The binder covered a surface of strands and nearby loops on a DUF3127 domain-containing protein from Porphyromonas, where tryptophans and tyrosines lay among charged and polar side chains. The binder itself was a 64-residue minibinder with three helices.

Target sequence: MNTITGKIIAILPPATGESKKNPGSTWMRQEFVLETQEMYPRKVCFQIWGEDRIKGANIQMDDLVTVEYDIESREYQGRWYTTINGRTVTKGQPMAPNFGPAPTAPQMPGTENSFGPSTPSGADDLPF

Starting binder sequence: SSDVYFYYMLFQQMKDELAASGGKASPETIDRYERLKEEIRSNDDADFLADLVEDLIDAARAAS

The predicted pose of the binder on its target:
């Protein structure tokens, strides 16, 4: 089982369309980027296919996620291309168990931290 | 299947290549895209991606 844990740092625009061969049949794909919380952080771009799976995952900016993924490479014209496909996304608050380097607050303030600088979000929370 | 995922990545690479060239493609490049489209159409699960490739080929021909 391949899993990776990290904080969501980017949510890319979804792609969608309708099949010409099967009218009324639609497809959807979206990419997300997480950053690991290791001593030397790494960024991983993964994708999810299917509108129901994307909506069900309900990924938000700054979410801490654990992604079960498939990784596969295929050759095309002498070059190897690698894909990272998210199968299952689990959210959590593993701050204390992860030993993550937490140079910030001693507790996890997750309730309104959509893009968590020290400044409160929103409209009075919307000064950013 | 991973075929759909892989072919979508190739389609995006095509799209980026065309954007970098101002929407134009050499005859050799168009022939390469045509071969990719036919490979994709032979895969029932990925057939919708062949439509996306065909649309890019058509646009590239019109711009050339």
């Amino acid at each position: 089982m391949n899993t990776i844990t990290g904080k969501i740092i980017a949510i890319l625009p979804p792609a969608t369309g309708e099949s010409k061969k099967n009218p009324g049949s639609t497809w959807m794909r979206q990419e997300f980027v997480l950053e690991t919380q290791e001593m030397y952080p790494r960024k991983v771009c993964f994708q999810i296919w299917g509108e129901d799976r994307i909506k069900g995952a309900n990924i938000q900016m700054d979410d801490l996620v654990t992604v079960e993924y498939d990784i596969e490479s295929r050759e095309y014209q002498g070059r190897w291309y690698t894909t990272i496909n998210g199968r299952t996304v689990t959210k959590g608050q593993p701050m204390a168990p992860n030993f993550g380097p937490a140079p910030t607050a001693p507790q996890m303030p997750g309730t309104e931290n959509s893009f968590g600088p020290s400044t409160p979000s929103g409209a009075d929370d919307l000064p950013f | 299947s991973s075929d759909v995922y892989f072919y979508y990545m190739l389609f995006q690479q095509m799209k980026d290549e065309l954007a970098a060239s101002g929407g134009k493609a050499s005859p050799e490049t168009i022939d390469r895209y045509e071969r990719l489209k036919e490979e994709i159409r032979s895969n029932d699960d990925a057939d919708f991606l062949a439509d996306l490739v065909e649309d890019l080929i058509d646009a590239a021909r019109a711009a050339s």

Binder helix 1 spanned the target's strands, from W27 and W49 to R74, Y76 and Y81. Helix 2 met target Y76 and Q77, while helix 3 reached the tryptophans and the loop carrying target K20 and K21. Each round made substitutions in the parent sequence, meaning the best design up to that point. All structures and binding effects here were computed rather than measured, and could be mistaken.

## Round 1: V4Y + E17D

Both substitutions fell in binder helix 1, where V4 rested against target W49 and E17 had no lasting contact with the target. The computed result for V4Y + E17D was much weaker binding. The variant could not be placed reliably on the target, leaving no new contacts to interpret. Tyrosine may have been too bulky beside W49, but aspartate also favors helices less than glutamate does, so either change could have contributed.

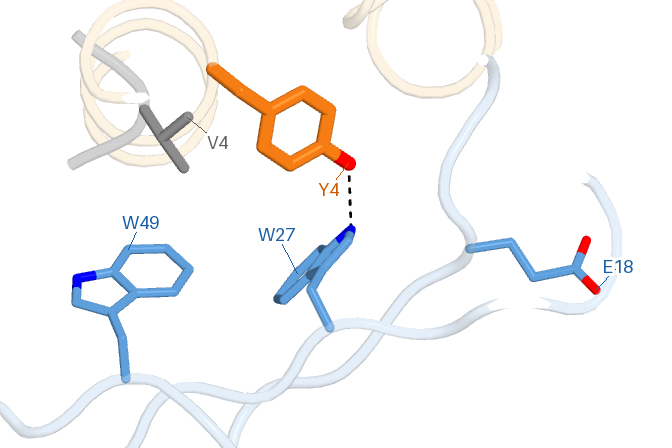
Binder V4Y near target E18, W27 and W49, with the old side chain in gray, the new one in orange and target residues in blue. Only one of the repeated predictions is pictured each time, with dashes for its possible hydrogen bonds; the description keeps to bonds found in a majority of the models.

## Round 2: F48Y

F48Y added a hydroxyl to a ring in binder helix 3 that lay against target W27 and W49. The prediction classed this mutant as strongly affinity-reducing, and no dependable bound structure emerged. A buried hydroxyl needs a hydrogen-bond partner to repay the loss of water, and it may have found none beside the tryptophans.

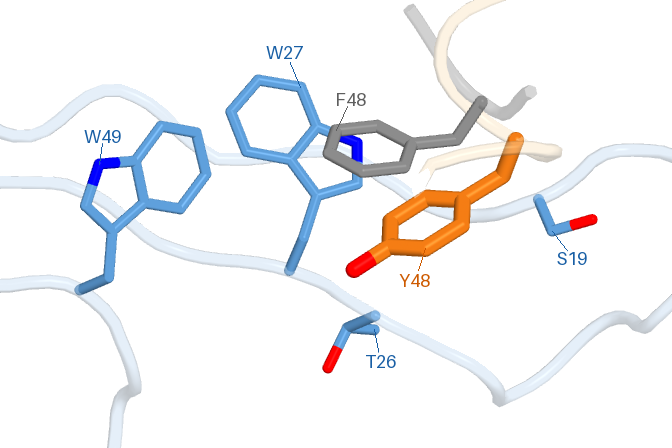
Binder F48Y with target S19, T26, W27 and W49.

## Round 3: F6P

F6P replaced the phenylalanine in binder helix 1 that touched target R74 and Y76. When introduced into this binder, it was predicted to impair binding severely, and the binder's position became uncertain. Proline lacks the backbone amide hydrogen used in helical hydrogen bonds, so it probably distorted the main interface helix as well as removing the aromatic ring.

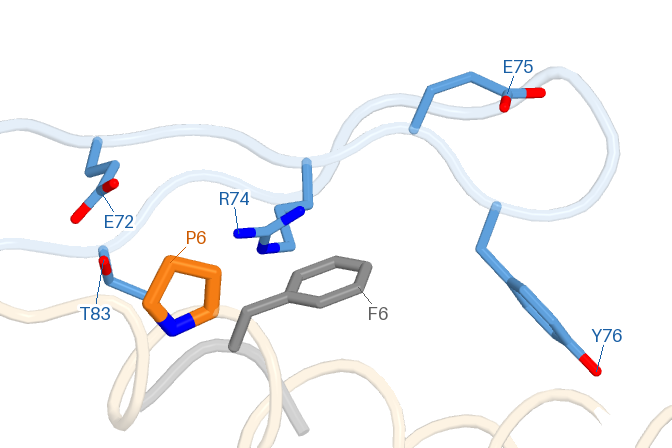
Binder F6P with target E72, R74, Y76 and T83.

## Round 4: V4F + F6Y

This pair enlarged binder V4, which contacted target W49, and added a hydroxyl to binder F6, which contacted target R74 and Y76. Computed binding for V4F + F6Y was far weaker, with no trustworthy arrangement of the complex. An aromatic ring at position 4 was a feature shared with round 1, which suggested crowding, although neither round tested it alone.

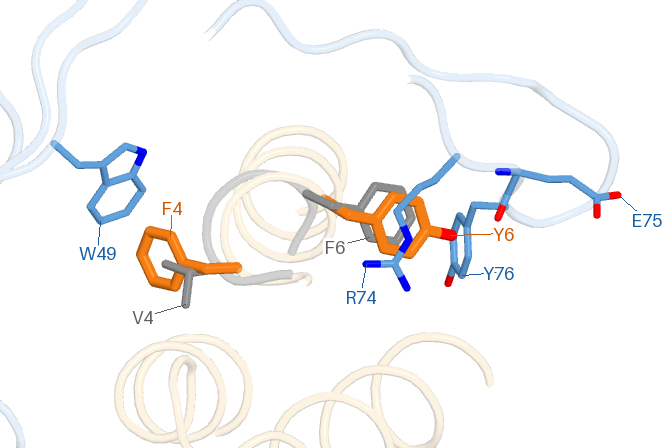
Binder V4F + F6Y laid onto the parent's pose, with target W49, R74 and Y76.

## Round 5: R32K + L56F

Binder R32, in helix 2, leaned against target Q77, whereas binder L56, in helix 3, made no consistent target contact. The mutant R32K + L56F fell well below the parent sequence in predicted affinity, and its placement was unresolved. Lysine cannot reproduce arginine's broad hydrogen-bonding group, and phenylalanine might have disturbed the binder's own packing. The round could not separate these possibilities.

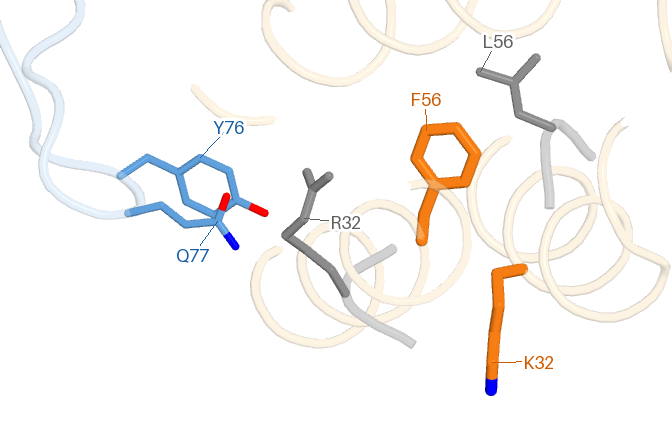
Binder R32K + L56F superimposed on the parent's pose, with target Y76 and Q77.

## Round 6: F48P

F48P removed the binder ring that met target W27 and W49. In this binder, the substitution was expected to weaken binding greatly, and it gave no credible bound geometry. Lost aromatic contact and strain in helix 3 were both plausible causes. The starting design remained the parent sequence.

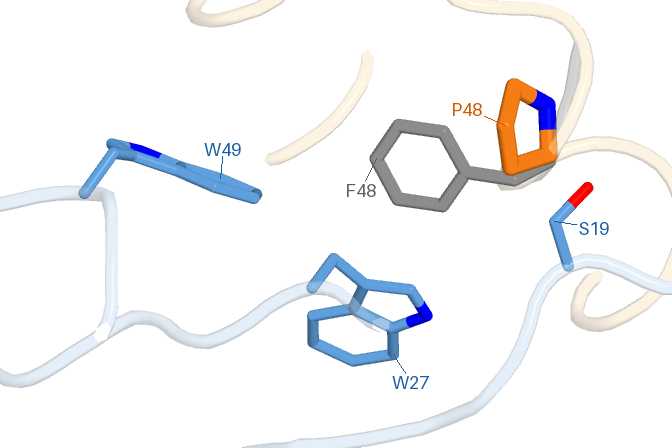
Binder F48P laid onto the parent's pose, with target S19, W27 and W49.

## Round 7: F6I + Q13R

Binder F6 lay against target R74 and Y76, and binder Q13 both touched and hydrogen-bonded to target Y81. The calculation for F6I + Q13R gave tighter binding, and this variant became the parent sequence.

I6 now sat along target E72, S73 and R74, while R13 lay against target Y76 and Y81. Elsewhere, binder L10 gained contact with target R74, and binder E17 and R32 formed hydrogen bonds to target Y76, although binder D3 lost its salt bridge to target R74. The smaller residue at position 6 may have let the helix settle differently against the strands, but this round alone could not credit either substitution.

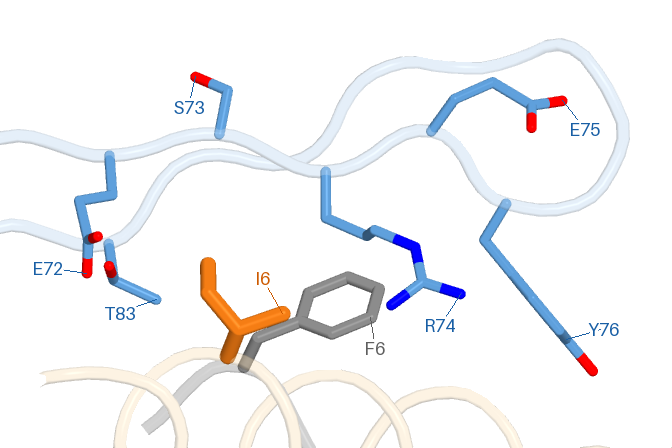
Binder F6I with target E72, S73, R74 and Y76.

## Round 8: V4I + E39D

V4I enlarged the binder side chain touching target W49, and E39D shortened one in helix 2 that formed a salt bridge with target R74. This mutant was classed as sharply reducing predicted affinity, and no reliable complex was obtained. Aspartate keeps glutamate's charge with less reach, so it may have fallen short of R74, though the isoleucine could also have contributed.

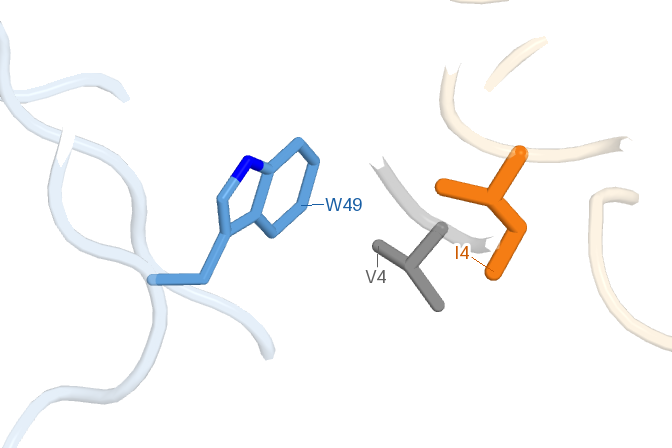
Binder V4I beside target W49.

## Round 9: D47H

Binder D47, in helix 3, only grazed the target loop residue K21. Introducing D47H was predicted to impair binding badly, and left the binding mode unsettled. Losing a negative charge near a lysine might have mattered, but so faint a contact did not explain so large an effect.

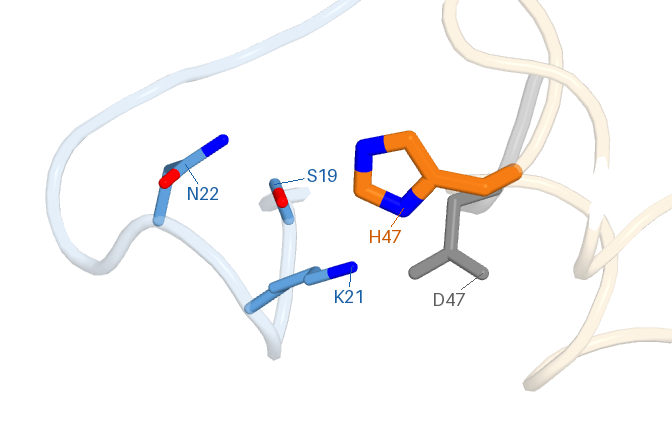
Binder D47H overlaid on the parent's pose, with target S19, K21 and N22.

## Round 10: V4I

Here V4I was made alone, adding one carbon to the binder side chain against target W49. Computed binding was weaker. I4 still contacted W49, so the contacts offered no clear cause, though a poorer local fit was possible. The loss was smaller than in round 8, which implied that E39D had carried a cost of its own there.

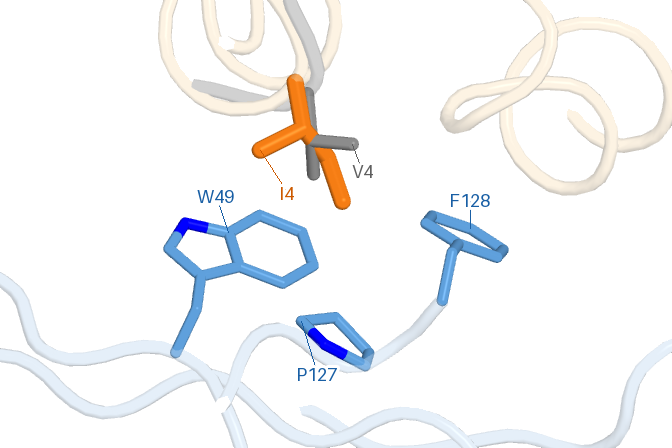
Binder V4I with target W49, P127 and F128.

## Round 11: D47E

D47E lengthened the binder residue that brushed target K21 while preserving its charge. The mutant's predicted class was strongly affinity-reducing, and it could not be positioned with confidence. Charge alone therefore could not account for both results at position 47. Side-chain size may have mattered in this parent sequence, but the contacts did not show how.

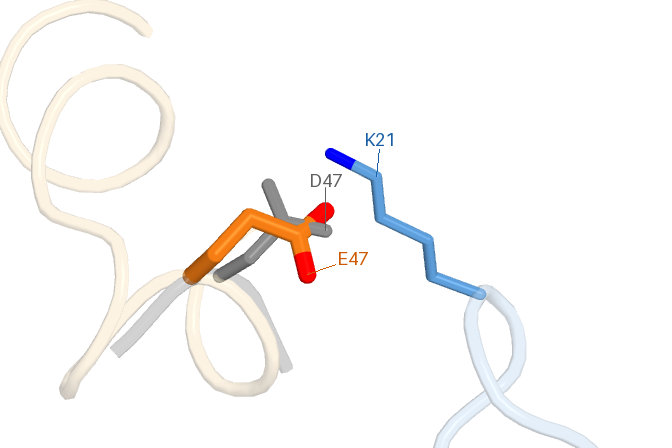
Binder D47E laid onto the parent's pose, with target K21.

## Round 12: V4I + L10V

Binder V4 touched target W49, and binder L10 reached target R74 and Y76. Introduced together, V4I + L10V greatly impaired modelled binding.

I4 stayed against W49, but V10 met target Y76 and Y81 and no longer reached R74. Binder I6 lost contact with target E72, and hydrogen bonds disappeared between binder E17 and target Y76 and between binder R32 and target Q77. Binder D3 regained its salt bridge to target R74, while binder R13 came close to the similarly charged target R79. Comparison with round 10 pointed to L10V for the added loss, perhaps because the shorter side chain let the interface shift.

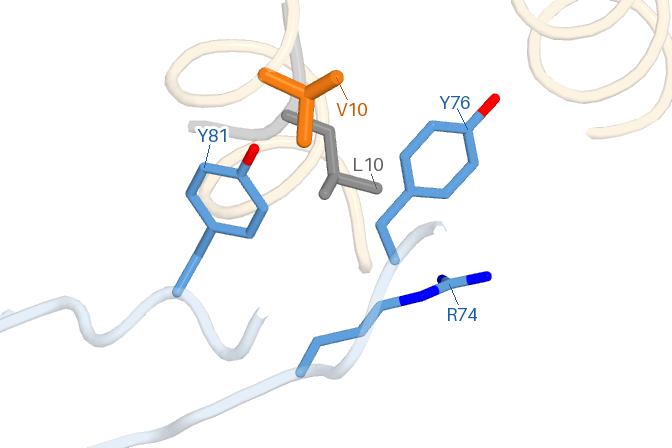
Binder L10V with target R74, Y76 and Y81.

## Round 13: R13V

R13V put a short, nonpolar side chain where the binder's arginine had lain against target Y76 and Y81. The computed result was much tighter binding, and the variant became the parent sequence.

V13 kept contact with both tyrosines. Binder M14 and E17 now pressed against target Y76, and E17 gained a hydrogen bond to target Q77, while binder L36 lost its contact with Y76. Valine probably offered the rings a compact hydrophobic surface and let its neighbors approach. Removing a positive charge near the target's arginines may also have helped.

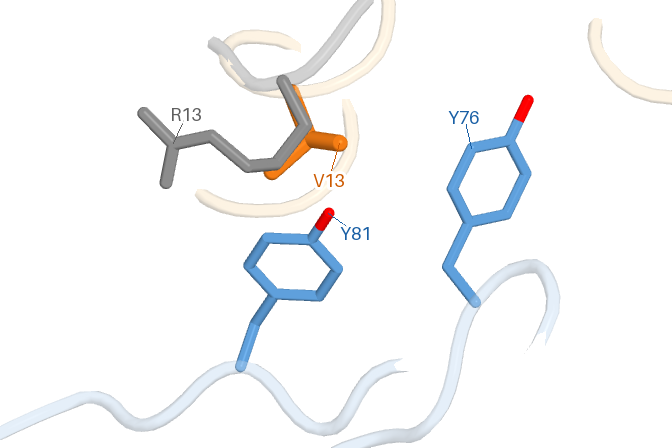
Binder R13V with target Y76 and Y81.

## Round 14: I6F

I6F restored the starting residue where binder I6 contacted target E72, S73 and R74. The prediction classed this mutant as affinity-reducing.

F6 touched only R74. Binder Y5 lost contact with target Q47, and binder L10 with target R74. Some polar changes looked favorable: binder S2 hydrogen-bonded to R74, and binder D3 exchanged its proximity to the negative target E72 for a salt bridge with R74. These apparently did not repay the lost packing. This reversal isolated the advantage of isoleucine, at least alongside V13.

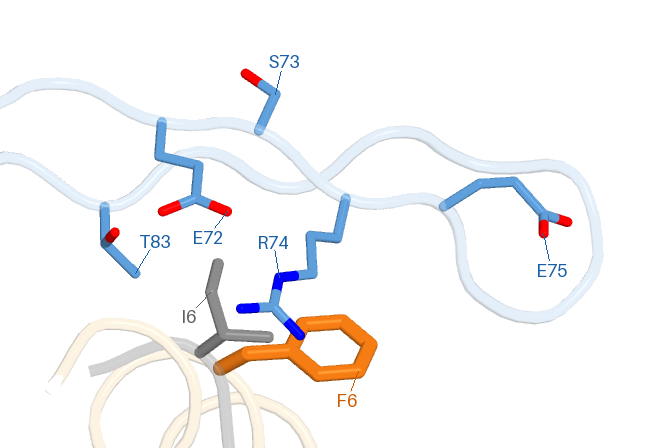
Binder I6F with target E72, S73, R74 and T83.

## Round 15: V4I + D47E

Binder V4 still rested on target W49, while binder D47 now had no persistent target contact. When introduced into this binder, V4I + D47E had essentially no effect on predicted binding, and the parent sequence was kept.

I4 contacted W49, and E47 reached target K21. Each substitution had been unfavorable alone in the previous parent sequence. The interface around V13 may have made the binder more tolerant, or the two changes may have compensated for each other. Either way, a substitution's effect depended on the sequence around it.

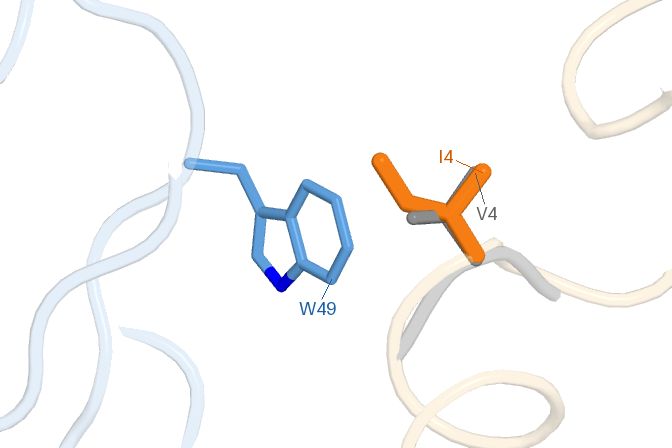
Binder V4I next to target W49.

## Round 16: I6F + L10V

Binder I6 lay along target E72, S73 and R74, and binder L10 against target R74 and Y76. Binding computed for I6F + L10V was far weaker, with no convincing placement on the target. Altering both residues around R74 probably undermined that patch, in keeping with rounds 12 and 14.

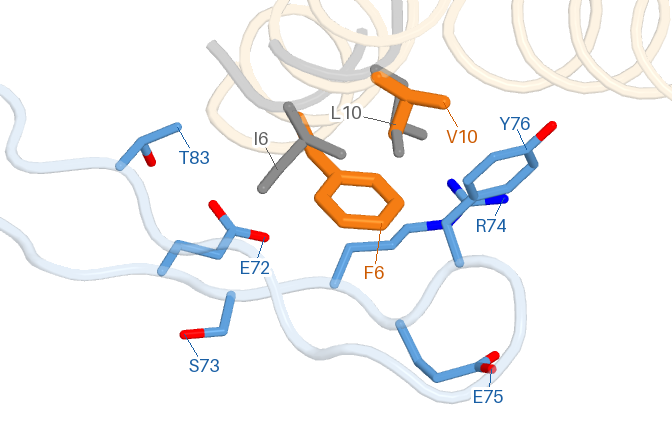
Binder I6F + L10V superimposed on the parent's pose, with target E72, S73, R74 and Y76.

## What the predictions favored

The best design came from round 13 and differed from the start by F6I + Q13V. Its predicted binding was far better than the starting design's, and its interface was modelled with confidence.

Final binder sequence: SSDVYIYYMLFQVMKDELAASGGKASPETIDRYERLKEEIRSNDDADFLADLVEDLIDAARAAS

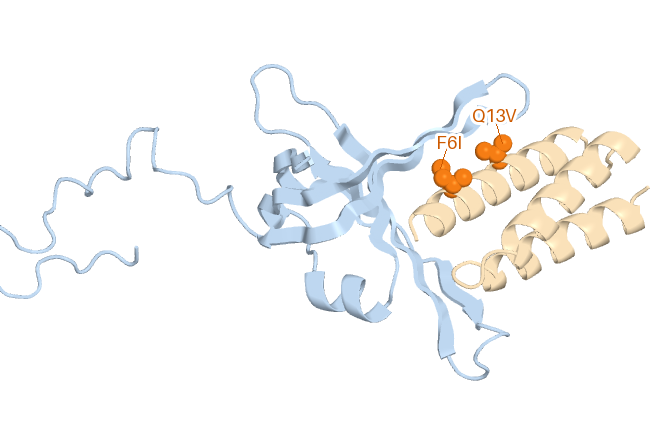
The whole final complex, with the target in pale blue, the binder in pale orange and the side chains from F6I + Q13V as orange spheres.

The predictions favored a binder whose helix 1 laid well-fitted aliphatic side chains across the target's strands: isoleucine at position 6 along target E72 to R74, leucine at 10 reaching target R74 and Y76, and compact valine at 13 against target Y76 and Y81. Long polar residues bordered this patch, with binder E17 and R32 hydrogen-bonding to target Y76 and Q77, and binder E39 pairing with target R74. At the target's tryptophans, the preference was for a small branched residue at binder position 4, most safely valine, and phenylalanine at 48. Binder Y5, Y8, M9 and L52 also lined the interface but were never varied.

The predictions disfavored proline at binder positions 6 and 48, a hydroxyl on the ring at 48 and, less severely, phenylalanine at 6. Paired substitutions also argued against aromatic rings at 4 and shorter side chains at 10 and 39. Aspartate was the safest choice at 47, for reasons the contacts did not reveal. Overall, close packing around target R74, Y76 and Y81 appeared to matter more to predicted affinity than an extra salt bridge from binder D3.